# Mutating a nanobody against acyl carrier protein

The target is acyl carrier protein from Selenomonadaceae.

Target sequence: MNDVRNAILQMLSDLHDDIPGDVSMNLLDGGYIDSFDIANLVPEIEACFHIEIPPEAVIPENFLSVDSMAMMVQKLQKEK

Starting nanobody, numbered sequentially along the chain: EVQLVESGGGLVQAGGSLRLSCVASGITIETRIMAWYRQPPGNERDWVATILLEVKNYADSVKGRFTVSRDNAKNTLYLQMNSLEPEDTATYYCWDQKANIWGQGTLVTVSS

Here is the predicted structure of the unmutated complex.
């Protein structure tokens, strides 16, 4: 799980240089990322973890924080 | 310009090993999502393995036999292939996710 979080942090850091390292911090409501960033993250997450993120999973609750994204990845990996 | 050049393919007997290399230029691969794909003769390109940092994922058919890795100093991606089977015969391609760039491929032929 830490490797998953570190990979997600790397993806976020490539988009913005001010991303906090706190994996539990609410990045979306905190204004660190927006819907444009989410659109960029989806294909990267799909490629990195070799999963498909269905449209119904692209919701704010899954992208609030690094932890939220990691939990989404883990759930999708199990449903495969 | 981003370029990926694969090498290390060849003819090997079943049960043998090969290490493929993908030398990258125009990008620094250390923090990039990189992958190996393969295209068996007459078939579509199939995913083999992906790496970002310490996250490595493998197709079920190669899990336990193949290892993806990188050497950041040489800007090179590797695929260590062990316990090769005739079904592993394919042209192997290196891929960079962000640039969506492929190498020209390196042919691996596994004889029984």
């Amino acid at each position: 799980m830490n490797d998953v979080r570190n990979a997600i942090l790397q993806m976020l850091s490539d988009l913005h240089d001010d991303i906090p390292g706190d994996v539990s911090m609410n990045l979306l409501d905190g204004g660190y990322i927006d819907s444009f960033d989410i659109a960029n993250l989806v294909p990267e997450i799909e490629a990195c973890f070799h999963i498909e993120i269905p449209p119904e999973a692209v919701i704010p609750e899954n992208f609030l924080s690094v932890d939220s994204m990691a939990m989404m990845v883990q759930k999708l990996q199990k449903e495969k | 310009e981003v370029q990926l050049v694969e090498s290390g393919g060849g003819l090997v007997q079943a049960g043998g090993s090969l290490r493929l290399s993908c030398v990258a230029s125009g990008i620094t691969i250390e923090t990039r999502i990189m992958a190996w794909y393969r295209q068996p003769p007459g078939n579509e390109r199939d995913w083999v393995a992906t790496i970002l940092l310490e996250v490595k994922n493998y197709a079920d058919s190669v899990k336990g036999r193949f290892t993806v890795s990188r050497d950041n100093a040489k800007n090179t991606l590797y695929l260590q292939m062990n316990s090769l089977e005739p079904e592993d015969t394919a042209t192997y391609y290196c891929w960079d996710q962000k640039a969506n760039i492929w190498g020209q491929g390196t042919l691996v032929t596994v004889s029984s």

All structures and binding changes here come from a model's predictions, not from measurements.

## CDR2 against the target's helices

The first mutant is L52I, in the nanobody's CDR2, where leucine rests against target A7, M11 and C48. L52I is predicted to impair binding severely compared with the starting design. The model finds no reliable placement for this mutant. Isoleucine is as large and about as nonpolar as leucine but branches at the beta carbon, next to the backbone, so shape is the likely problem. The starting design remains the current lead.

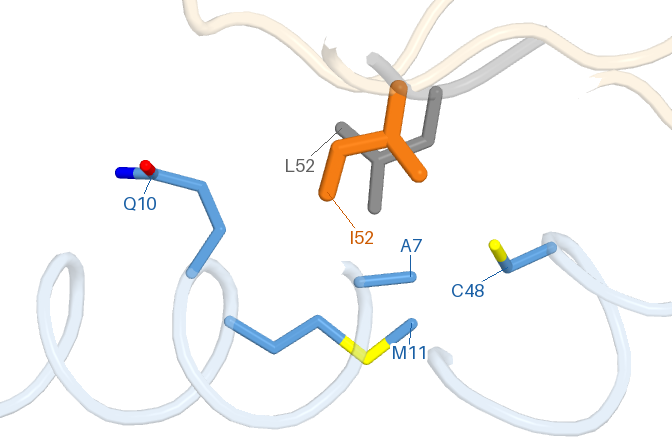
L52I beside target A7, Q10, M11 and C48, with the old side chain in gray, the new one in orange and target residues in blue. The close-ups each come from a single predicted structure, whose polar contacts are dashed; the discussion ignores those that don't recur across predictions.

L52V puts a smaller side chain in place of the same leucine, opposite target A7, M11 and C48. Its predicted consequence for complex formation is a large loss. Again the bound arrangement is uncertain. Valine shares isoleucine's beta branch and is shorter, so it may fail to fill this nonpolar patch. The binder keeps L52.

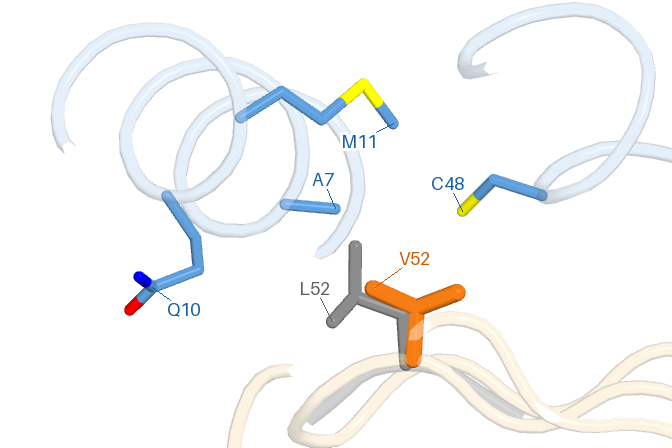
L52V laid onto the current lead's pose, near target A7, Q10, M11 and C48.

Further along CDR2, N57E replaces an asparagine that touches target F49 and hydrogen bonds to the backbone of target C48. The model suggests that N57E raises affinity for the target. Glutamate keeps the F49 contact and exchanges the backbone hydrogen bond for one with target Q77. Its extra methylene may let it lie along the aromatic ring while its polar end reaches further out. This mutant becomes the current lead.

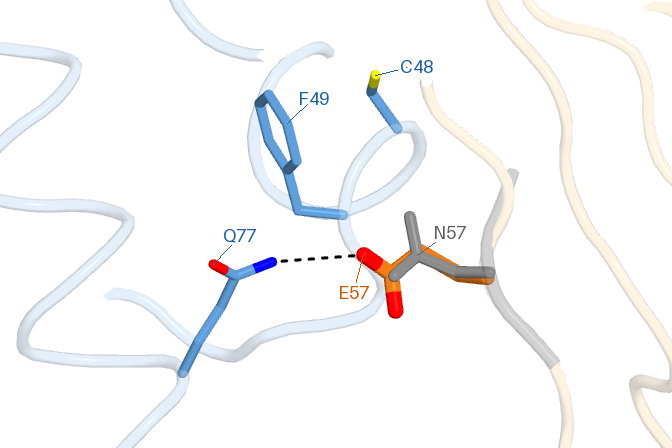
N57E with target C48, F49 and Q77.

E57A trims that glutamate, which meets target F49 and Q77, to a methyl group. In the prediction, E57A greatly weakens binding. No dependable complex emerges, but alanine is presumably too short to cover F49, and its side chain cannot form a hydrogen bond. E57 stays.

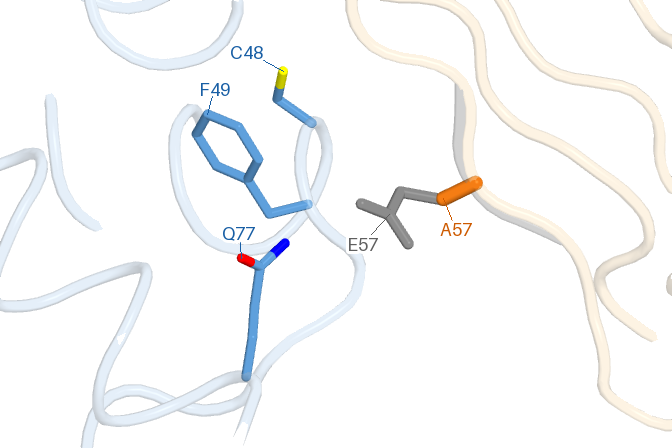
E57A superimposed on the current lead's pose, beside target C48, F49 and Q77.

L53I changes the CDR2 leucine that lies against target N6 and Q10. For complex formation, the computed result is a large loss. Isoleucine still touches Q10 but no longer meets N6, while binder V55 picks up a contact with target A7. Moving the branch toward the backbone may spoil the fit along this helix, and the added contact evidently does not compensate. The current lead keeps L53.

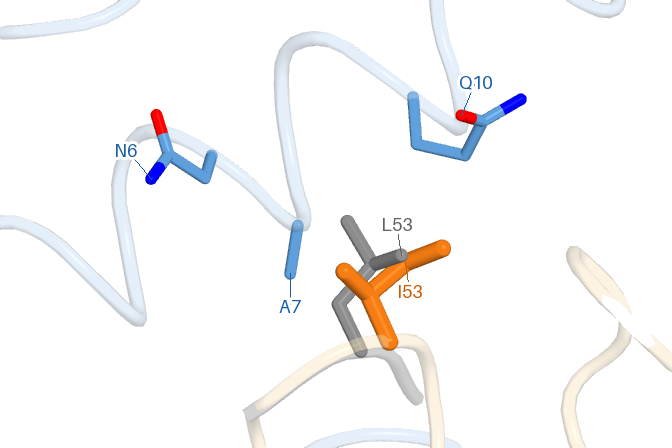
L53I alongside target N6, A7 and Q10.

T50R exchanges a small CDR2 threonine, in contact with target C48, for a long, positively charged arginine. The model suggests that T50R leaves affinity far lower than before. It cannot settle on how this mutant docks. A plausible reading is that arginine lacks room beside C48, or that its charge is costly to bury there. T50 is retained.

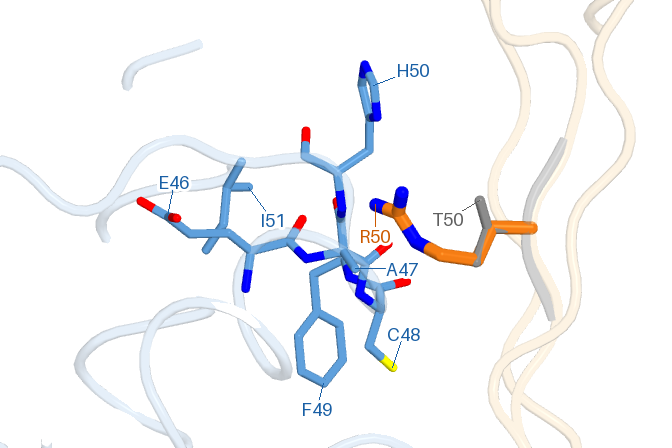
T50R laid onto the current lead's pose, with target residues E46 through I51.

## CDR1 and CDR3 near target E44 and A47

In CDR1, I33K replaces an isoleucine that touches target E44, A47 and C48. I33K is expected to impair binding sharply. The mutant has no trustworthy pose to inspect. Although lysine could in principle pair with E44, this position also faces A47 and C48, a largely nonpolar surface that probably suits a charge poorly. The mutation is dropped.

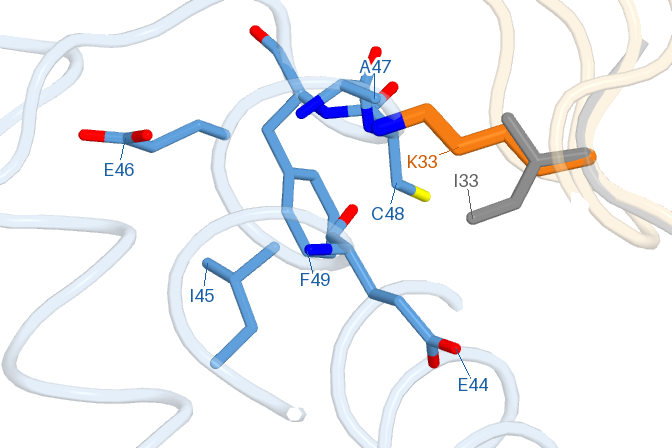
I33K superimposed on the current lead's pose, with target residues E44 through F49.

Q97R alters a CDR3 glutamine that only grazes target E44 and A47. Its modelled effect on complex formation is a gain. Arginine lies against both residues and forms a salt bridge with E44, while binder I33 loses its contacts with them and keeps target C48. The likely benefit is that arginine's long stem covers the helix surface while its charged tip meets the carboxylate. The current lead is now N57E/Q97R.

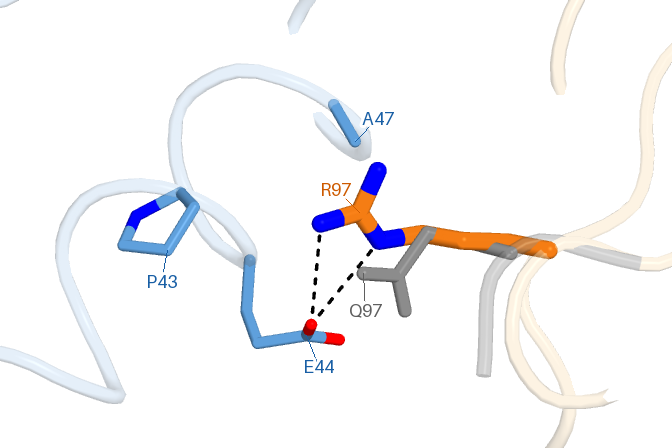
Q97R with target P43, E44 and A47.

## Binder positions 57 and 33, around target C48

E57R reverses the charge of the CDR2 glutamate that touches target F49 and hydrogen bonds to target Q77. According to the model, E57R leaves affinity much lower than the current lead's. No convincing complex is found. Arginine may be too bulky here, or its positive charge may be unwelcome, and this mutant cannot separate the two explanations. E57 is kept.

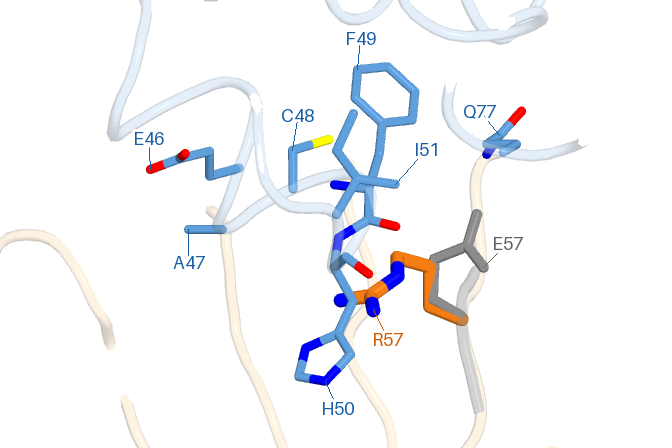
E57R laid onto the current lead's pose, near target C48, F49, H50 and Q77.

I33L moves the branch of the CDR1 isoleucine, whose remaining partner is target C48. The prediction is that I33L improves binding. Leucine holds on to C48 and also reaches target A47. Branching further from the backbone seems to spread its nonpolar surface better over this end of the helix. The mutation is carried forward, making I33L/N57E/Q97R the current lead.

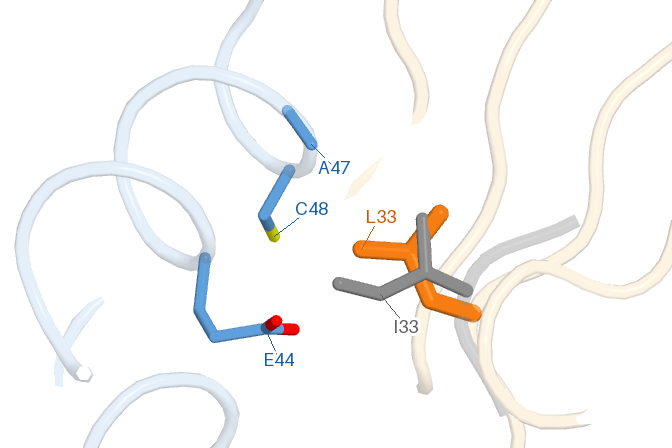
I33L beside target E44, A47 and C48.

L33Y puts an aromatic ring where that leucine meets target A47 and C48. The predicted consequence for the complex is a large loss. The model gives no firm placement from which to read new contacts. Tyrosine is larger and more rigid than either leucine or isoleucine, so it may crowd the site and hold neighboring contacts apart. L33 stays.

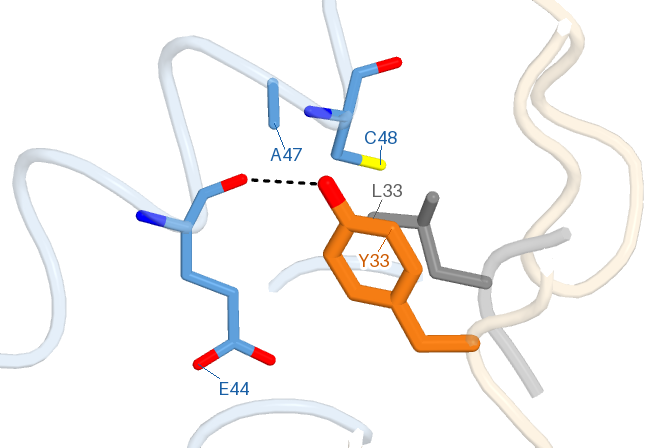
L33Y with target E44, A47 and C48.

E57Q removes the charge but keeps the length of the CDR2 side chain that contacts target F49 and Q77. The model suggests that E57Q leaves affinity about where it was. Glutamine stays against F49, adds a contact with target H50 and lacks the hydrogen bond to Q77. Neither the charge nor that bond therefore seems essential, though the H50 contact may offset their loss. A polar side chain of this length appears to be what counts. With no clear gain, the current lead keeps E57.

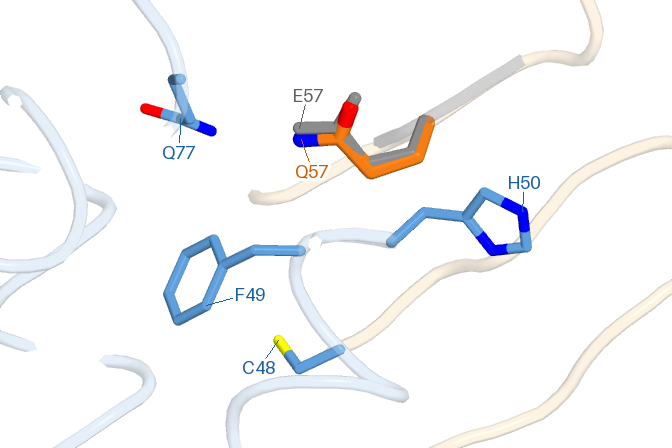
E57Q among target C48, F49, H50 and Q77.

## The nonpolar side chains of CDR2 and CDR1

L52I is now made in the I33L/N57E/Q97R background, where the CDR2 leucine still touches target A7, M11 and C48. L52I is predicted to impair binding heavily here too. As before, the docking is unresolved. The preference for leucine survives the mutations elsewhere, which points to a local requirement for its shape. The current lead is unchanged.

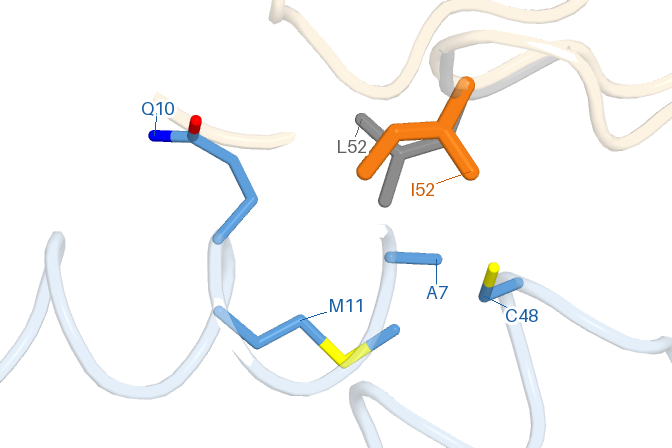
L52I with target A7, Q10, M11 and C48.

V55P introduces proline at a CDR2 valine that sits against target D3, C48 and F49. For complex formation, the computed outcome is a steep loss. The model cannot place the mutant with any certainty. Proline restricts the backbone and removes its amide hydrogen, so it may distort the loop that also presents binder L52, L53 and E57. V55 is retained.

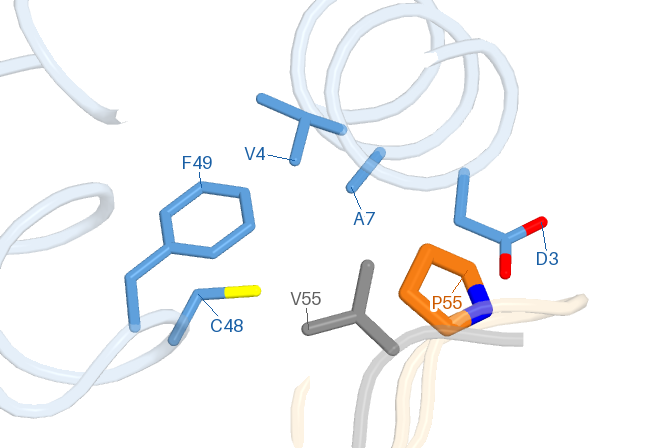
V55P near target D3, V4, A7, C48 and F49.

L33K swaps the CDR1 leucine facing target A47 and C48 for lysine. The model puts the affinity of L33K far below that of the current lead. No reliable bound structure results. Lysine fares poorly both with and without binder R97, so repulsion from that arginine is unlikely to be the whole cause. A charge against a nonpolar patch would explain both cases. The binder keeps L33.

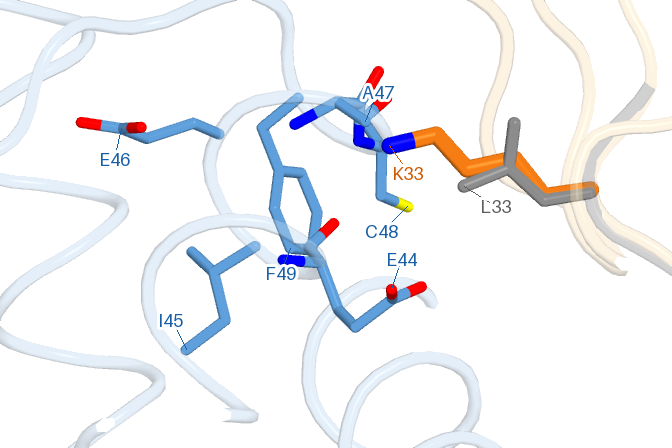
L33K superimposed on the current lead's pose, with target residues E44 through F49.

L53F enlarges the CDR2 leucine that contacts target N6 and Q10. L53F is expected to weaken binding greatly. The pose is too uncertain for contacts to explain why. Since isoleucine also does badly here, being nonpolar is apparently not enough, and the ring may fit this helix less well than leucine's forked tip. L53 stays.

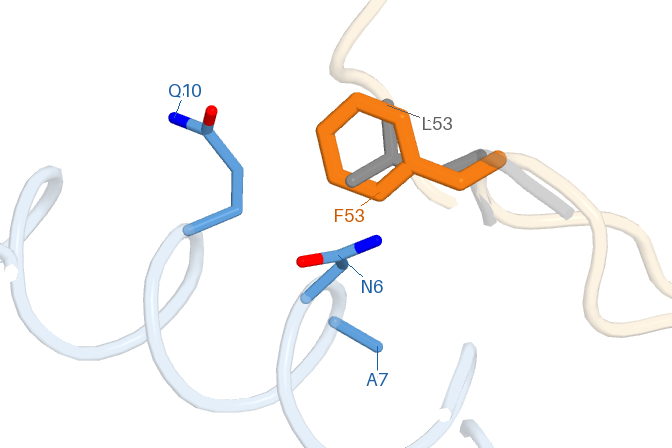
L53F alongside target N6, A7 and Q10.

## The whole interface

The best design overall is I33L/N57E/Q97R. Its predicted binding is far better than the starting nanobody's, and the model is confident in its interface.

Final sequence: EVQLVESGGGLVQAGGSLRLSCVASGITIETRLMAWYRQPPGNERDWVATILLEVKEYADSVKGRFTVSRDNAKNTLYLQMNSLEPEDTATYYCWDRKANIWGQGTLVTVSS

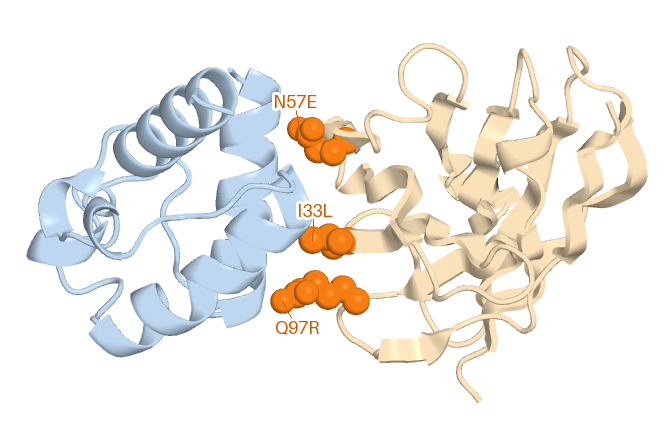
The whole final complex, with the target in pale blue, the binder in pale orange and the side chains of I33L/N57E/Q97R as orange spheres.

The predictions favor a binder that covers target A7, M11, A47, C48 and F49 with aliphatic side chains. Binder L33, L52 and V55 converge on target C48, while L53 lies along target N6 and Q10. Leucine is preferred over isoleucine at binder positions 33, 52 and 53, so the place where a side chain branches appears to matter even when its size is unchanged.

Around that center, the model favors polar side chains with enough reach: arginine at binder position 97 to pair with target E44, and glutamate or glutamine at 57 to lie against target F49. Binder T31, W47 and E54 touch target Q10, H50 and D3 respectively, but no mutant tests their importance.

The substitutions to avoid, as far as these predictions go, are beta-branched residues at 52, isoleucine or phenylalanine at 53, lysine or tyrosine at 33, proline at 55, arginine at 50, and alanine or arginine at 57. Added positive charge is favored only at 97, where it meets an acidic partner, and the surface around target C48 is best served by closely fitting nonpolar side chains.